The target is a bacterial VOC domain-containing protein.

Target sequence: MLISRIDHISIAVEDHARAERFFRDVLGVVPGMEGSDPITKFFWQVFSAGDLSRLEIISPTGPGSFLDGFLKSRQGGVHHITFQTPDIARAMDHLKKNGVPFFGYHEYAEWYWKELFIHPRDAFGVLIQIAEFNANDWLSNDVKLPEGTKWRVDGTETGATLTLAHPGGGKASVTLDRQEIAELIAALKKCS

Starting nanobody, numbered sequentially like the target: EVQLQASGGGLVQAGGSLRLSCAASRSISGDFIRGWYRQAPGKQRELVASIFGKSDTYYPDSVKGRFAISRDNAENTVYLQMNSLKPEDTAVYYCNTFNLGLEDFWGQGTQVTVSS

This is the structural model for those sequences.
Amino acid sequence: MLISRIDHISIAVEDHARAERFFRDVLGVVPGMEGSDPITKFFWQVFSAGDLSRLEIISPTGPGSFLDGFLKSRQGGVHHITFQTPDIARAMDHLKKNGVPFFGYHEYAEWYWKELFIHPRDAFGVLIQIAEFNANDWLSNDVKLPEGTKWRVDGTETGATLTLAHPGGGKASVTLDRQEIAELIAALKKCS
Amino acid sequence: EVQLQASGGGLVQAGGSLRLSCAASRSISGDFIRGWYRQAPGKQRELVASIFGKSDTYYPDSVKGRFAISRDNAENTVYLQMNSLKPEDTAVYYCNTFNLGLEDFWGQGTQVTVSS
């Protein structure tokens, strides 16, 4: 398999703070990791939606940013789409066999991140990033249910529903029958 | 704001060689992808070689083993060494430079004609 999922859409913007307020405060995505690169002169910030899909905002940190050309005549726009692969070496072999040009293979060992790119001319006008990385990275432990708790349990006729705040700003629920409830109680008691 | 000047085209007999050059108006570092494309009359422009960084190269099967892309030590010129040329290699060859800011720069074409 070449692609396991779409990881994120990256939006380049001139005004990062305004874009962050729009996506976070109006559209409701959950902020996560952020950083900057002084060589390429940009700031990046990743956000999560409820289904683990992610949005990235990238912006220049000063003159000479690689984003200057992209933003020259626009306030912002979609810069690239990132696809996750479980095995980038196999992905490269598959692209070669299918005659698809790619470039920019690089390994960032400190982040366990490997990537390559497909030029927009070879991808219907879209810069495609294909990356291999640890899919379990989550951006915030501070997400809580509206009532301010990390979890809620609601009884049903045949068991219970356990609801957790999802790191992406939504909710995750699991329905348990009475046997599963007993098993969960026993498991939790082992940790007390 | 990168200007590219392609040169080195000409007429050559089948089996011969040519070396194309693409000079940039400033030094191009390893964070640009540089490439050669060709276009025959009535055909779409196609990639024939690209290089990213020092040695990350790509070639389609039609030229693999015959063409080699390289760059100079000053990082302002890329070259395309074309060997074992065939009549079907006849085309206008264009150099291109692309960065991850999605800026795209093209040189003027240089004609390559391979006679049988």

All structures and binding effects described here are predicted by computation, and none has been measured.

The first mutant, I33L in CDR1, is a much better predicted binder than the starting design. Isoleucine packs against the target's F103, and so does leucine. Elsewhere, the binder's Y37 loses its packing against target R121. These contacts do not explain so large a gain, although moving the side chain's branch one carbon away from the backbone may give an easier fit. I33L becomes the baseline.

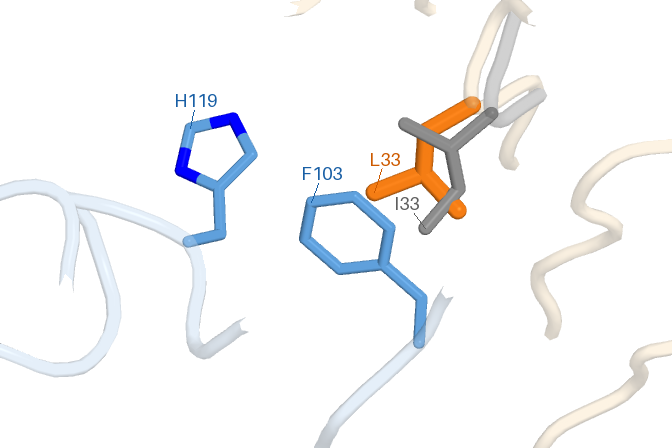
I33L is shown beside target F103 and H119, with the old side chain in gray, the new one in orange and the target's residues in blue. Each close-up shows one of several predicted models, with close polar atoms joined by dashes; the text counts only contacts that most of the models share.

Adding F32D+L100F gives a better predicted binder than the baseline. Position 32 in CDR1 has no steady target contact as either residue. At position 100 in CDR3, phenylalanine keeps leucine's partners: it packs on target F66, F103, F117 and L127, and its backbone hydrogen-bonds to target H79. The binder's Y37 regains its packing on target R121, and the binder's F98 now reaches target L127. A larger ring may fill this aromatic patch more fully, but the credit cannot be divided between the two mutations. Both join I33L in the baseline.

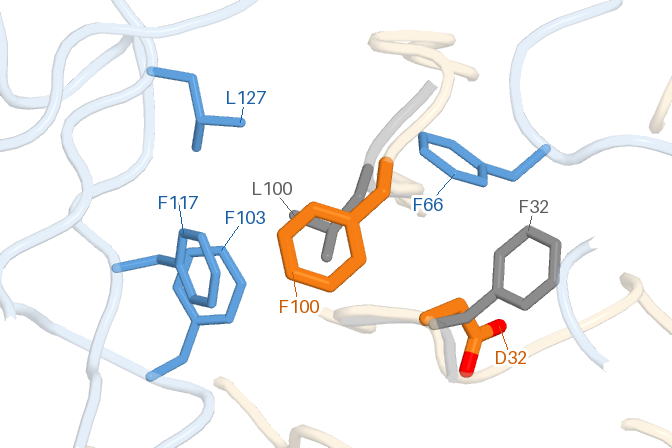
L100F and F32D are shown with target F66, F103, F117 and L127.

With F52Y in CDR2, the nanobody is neither a better nor a poorer predicted binder. Both rings pack on target F103 and G104, and the added hydroxyl finds no hydrogen-bond partner on the target. The ring they share seems to do the work, and the baseline keeps F52.

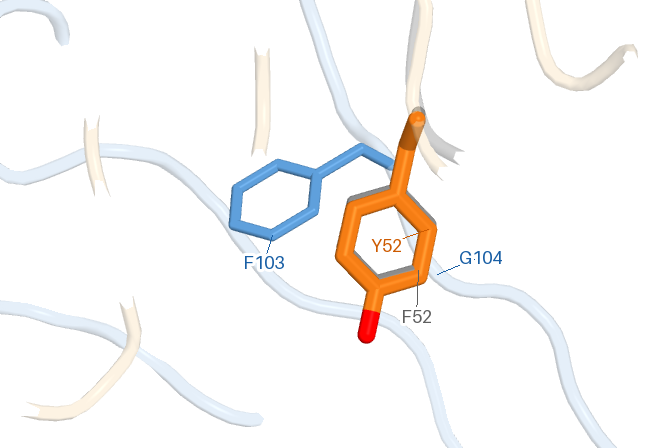
F52Y is shown with target F103 and G104.

L102H in CDR3 makes about as good a predicted binder as the baseline. Histidine packs on target F70, H79 and L127 as leucine does, and adds a hydrogen bond to the backbone of H79. Meanwhile, the binder's F98 loses contact with target F103. The site appears to accept a polar ring that preserves the packing, but the extra hydrogen bond brings no net gain. L102 stays.

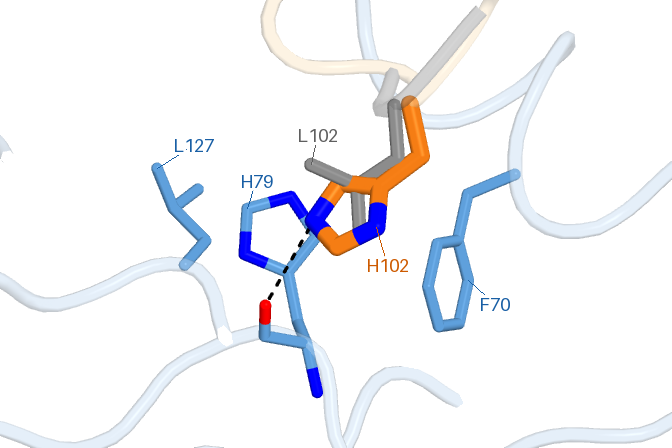
L102H is shown with target F70, H79 and L127.

The CDR3 double mutant F98Y+G101R is a far poorer predicted binder. In the baseline, the binder's F98 packs on target F103, H119, P120 and L127, while its G101 makes a backbone-to-backbone hydrogen bond with target F70. The mutant cannot be placed reliably on the target, so there are no new contacts to interpret. A hydroxyl in a largely nonpolar site could be costly, as could a long, charged side chain where two backbones meet. This mutant cannot separate those possibilities, and neither mutation is kept.

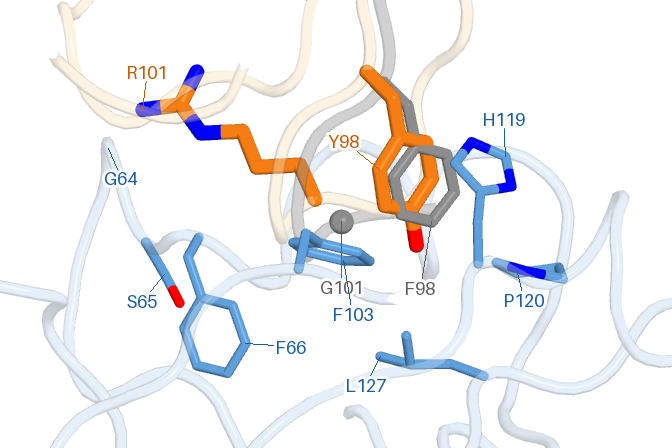
F98Y and G101R are shown with target residues including F66, F103, H119, P120 and L127.

F100P yields a poorer predicted binder than the baseline. Proline retains the packing on target F66 and the backbone hydrogen bond to target H79, but gives up target F103, F117 and L127. The binder's F98 also loses target L127, and its G101 loses the hydrogen bond to target F70. Proline's compact ring probably cannot span the hydrophobic patch, and its restricted backbone may disturb the neighbouring residues. The baseline retains F100.

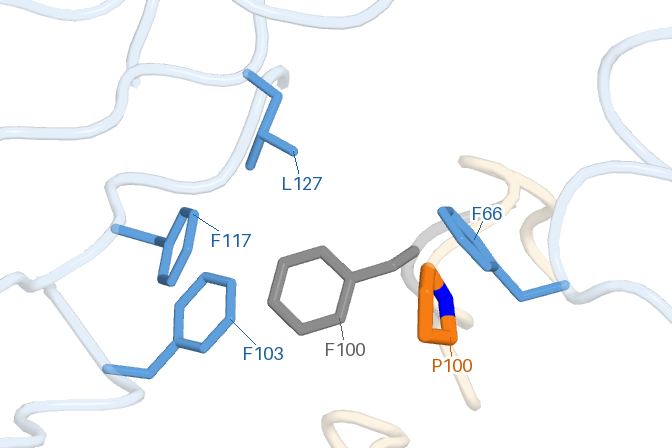
F100P is shown with target F66, F103, F117 and L127.

With F98S, the design becomes a much poorer predicted binder. Serine packs on target H119 and forms a hydrogen bond with it, but no longer reaches target F103, P120 or L127. One new polar contact apparently cannot repay the loss of a broad nonpolar surface. The mutation is dropped.

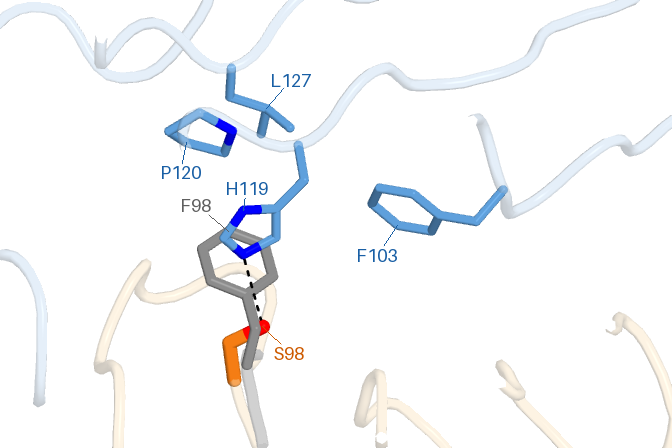
F98S is shown with target F103, H119, P120 and L127.

D56L, in CDR2, is a poorer predicted binder than the baseline. Aspartate accepts a hydrogen bond from the backbone of target G104. Leucine has no side-chain atom that can do this, and it only grazes target G104 and Y105. The binder's F98 also loses its packing on target L127. This stretch of target backbone seems better served by a polar partner than by added hydrophobic bulk, and D56 remains.

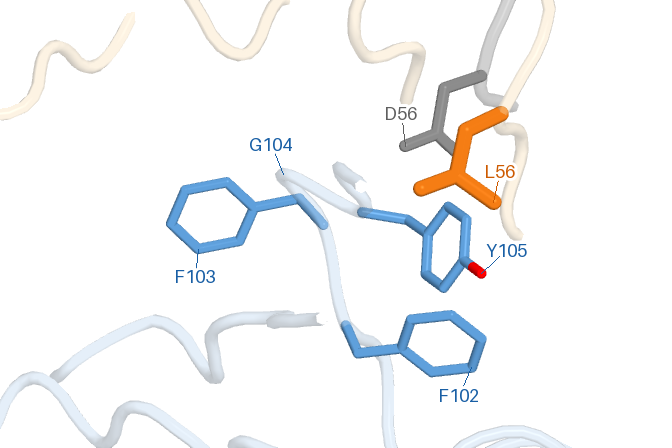
D56L is shown with target F102, F103, G104 and Y105.

E103P in CDR3 produces a far poorer predicted binder. Glutamate packs on target G69, which proline scarcely reaches, and the effects spread along the loop. The binder's G101 loses its hydrogen bond to target F70, and its L102 trades target H79 and L127 for P120. The binder's D104 gains a hydrogen bond to target H119. Together these shifts suggest that proline bends CDR3 into a less suitable shape, in addition to weakening the contact with G69. The baseline keeps E103.

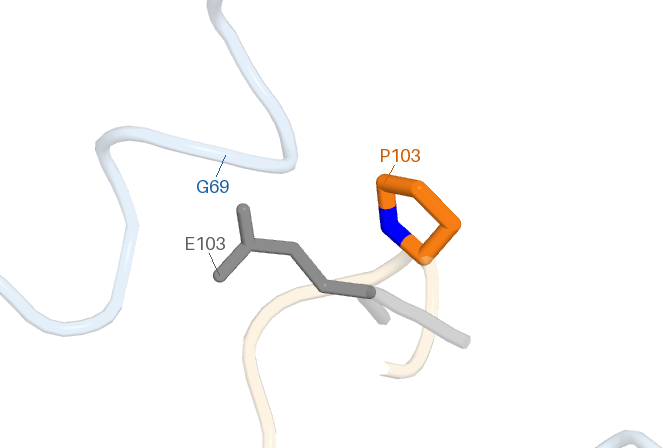
E103P is shown with target G69.

The mutant L102S is a much poorer predicted binder. Of leucine's three partners on the target, serine keeps F70 and loses H79 and L127. Since histidine is tolerated here, polarity alone is an unlikely explanation. Serine is more probably too short to bridge the three residues, and the baseline is unchanged.

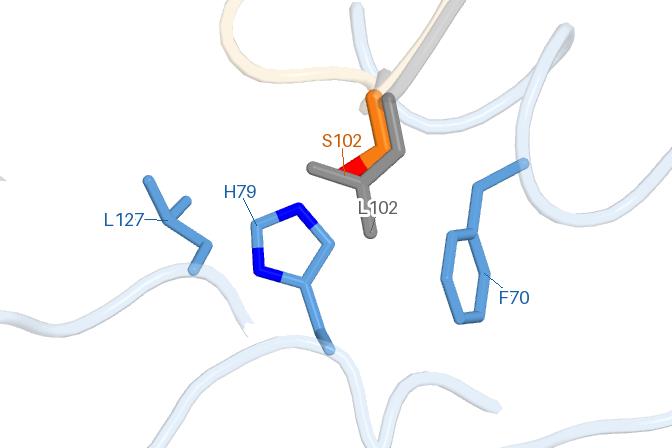
L102S is shown with target F70, H79 and L127.

Combining D56V+E103D makes a far poorer predicted binder. Valine in CDR2 loses the hydrogen bond to the backbone of target G104 and has no steady contact to replace it. Aspartate in CDR3 keeps glutamate's charge but is one carbon shorter, and only brushes target G69. Both changes weaken contacts also affected in earlier mutants, though their separate costs are unknown. Neither is carried forward.

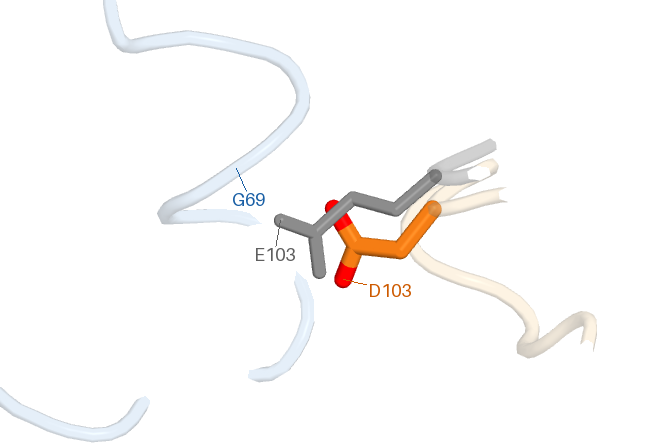
E103D is shown with target G69.

G101L on its own is a much poorer predicted binder than the baseline. Glycine lets the binder's backbone hydrogen-bond to the backbone of target F70, whereas the leucine mutant has no dependable modelled position on the target. A plausible inference is that this close approach leaves too little room for a bulky side chain. That would also fit F98Y+G101R, without showing whether F98Y is harmless. G101 stays.

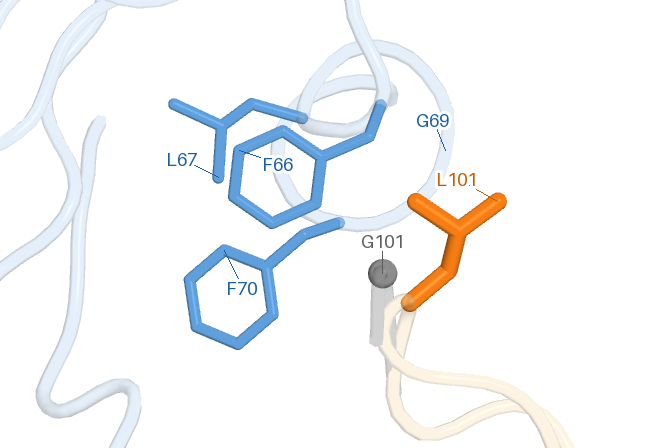
G101L is shown with target F66, L67, G69 and F70.

F98L, too, gives a far poorer predicted binder. Leucine still packs on target H119 and P120, but loses the contacts phenylalanine makes with target F103 and L127. Taken with F98S, this suggests that being hydrophobic is not enough at position 98. The reach and flat face of the ring seem necessary to touch both sides of the site, and the baseline keeps F98.

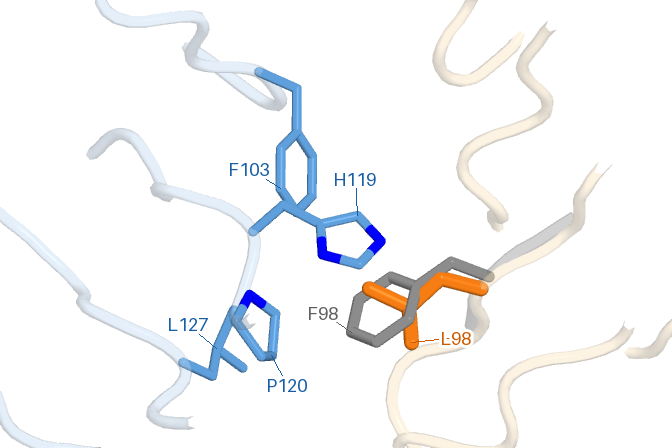
F98L is shown with target F103, H119, P120 and L127.

With F100Y+L102R, the nanobody is a much poorer predicted binder. Tyrosine keeps target F66, F103 and F117 and the backbone hydrogen bond to target H79, but loses target L127. Arginine preserves the packing on target F70, H79 and L127 and adds hydrogen bonds to the backbones of target H79 and G125. The contacts alone do not account for such a large drop. Burying a hydroxyl or a charge among nonpolar residues may cost more than the new bonds return, but neither mutation is tested alone. Both are set aside.

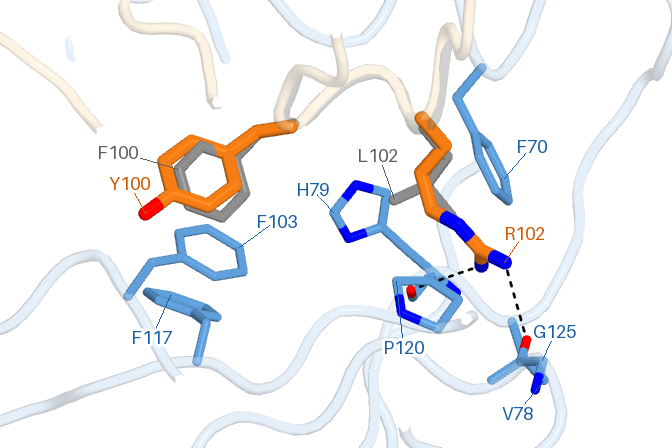
F100Y and L102R are shown with target residues including F70, H79, F103, F117 and G125.

F100M+L102V is a far poorer predicted binder as well. Methionine packs on target F66, F103 and F117 and keeps the backbone hydrogen bond to target H79, but misses target L127. Valine touches the same target residues as leucine. Between them, the binder's G101 loses its hydrogen bond to target F70. Both replacements are hydrophobic, so the loss may reflect shape: a flexible chain replaces a ring, and a shorter, beta-branched residue replaces leucine. Either or both could be responsible, and the baseline stands.

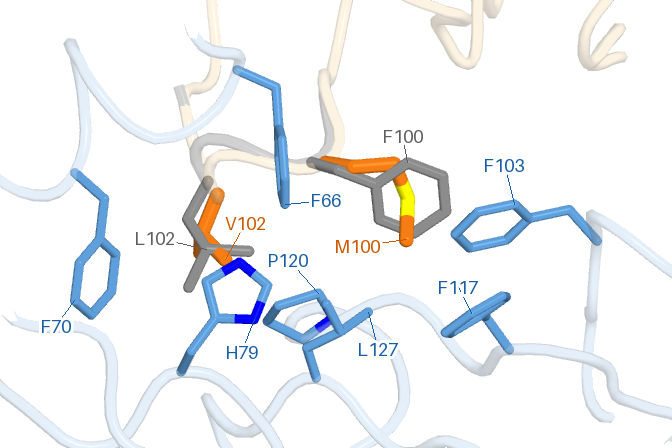
F100M and L102V are shown with target residues including F66, F70, H79, F103, F117 and L127.

Y58F+G101S leaves the design about as good a predicted binder as the baseline. In CDR2, removing the hydroxyl at position 58 removes a hydrogen bond to the backbone of target G99, while the ring keeps target P101 and gains target V100. In CDR3, serine hydrogen-bonds to the backbones of target F66, G69 and F70 and packs on the last two. A small polar residue thus seems to fit where leucine does not. The mutations may each be neutral or may offset one another, and neither is adopted.

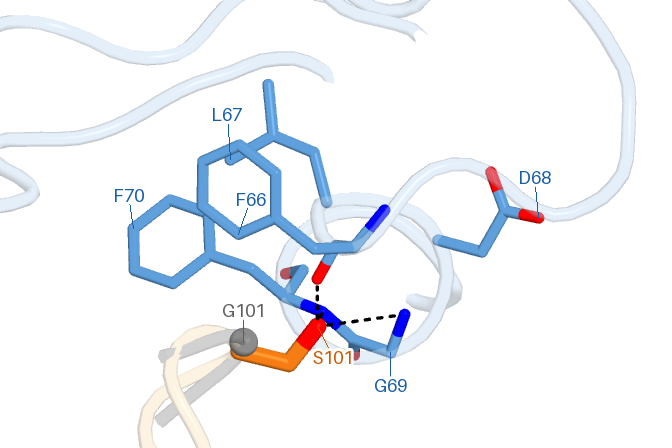
G101S is shown with target F66, L67, D68, G69 and F70.

The best design overall is the baseline carrying F32D+I33L+L100F. It is a much better predicted binder than the starting nanobody, and its interface is modelled with confidence.

Final sequence: EVQLQASGGGLVQAGGSLRLSCAASRSISGDDLRGWYRQAPGKQRELVASIFGKSDTYYPDSVKGRFAISRDNAENTVYLQMNSLKPEDTAVYYCNTFNFGLEDFWGQGTQVTVSS

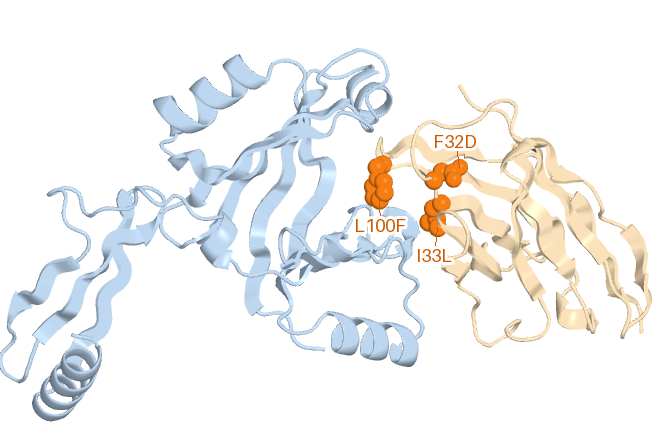
The final complex is shown with the target in pale blue, the binder in pale orange and the side chains that differ from the start as orange spheres.

For this target, the predictions favor a CDR3 that lays well-fitted hydrophobic side chains across target F66, F70, F103, F117, P120 and L127. Phenylalanine is the preferred residue tried at binder positions 98 and 100. Position 102 suits leucine or histidine, both of which bridge target F70, H79 and L127. Position 101 should stay small, as glycine or possibly serine, and glutamate is favored at position 103 against target G69.

Around this core, the predictions favor leucine at binder position 33 and phenylalanine or tyrosine at 52, both against target F103, with aspartate at 56 to meet the backbone of target G104. The binder's L47 and the ring at position 58 cover target P101. Target R121 is held by a salt bridge from the binder's D104, hydrogen bonds from its Y37 and N96, and packing from its Y37 and W106, although no mutant tests these positions.

The changes to avoid, on these predictions, are smaller side chains at binder position 98, serine at 102, bulk at 101, proline at 100 or 103, and a nonpolar residue at 56. Extra hydrogen bonds bring no predicted gain in any of these mutants, so preserving the packing and the shape of CDR3 comes first.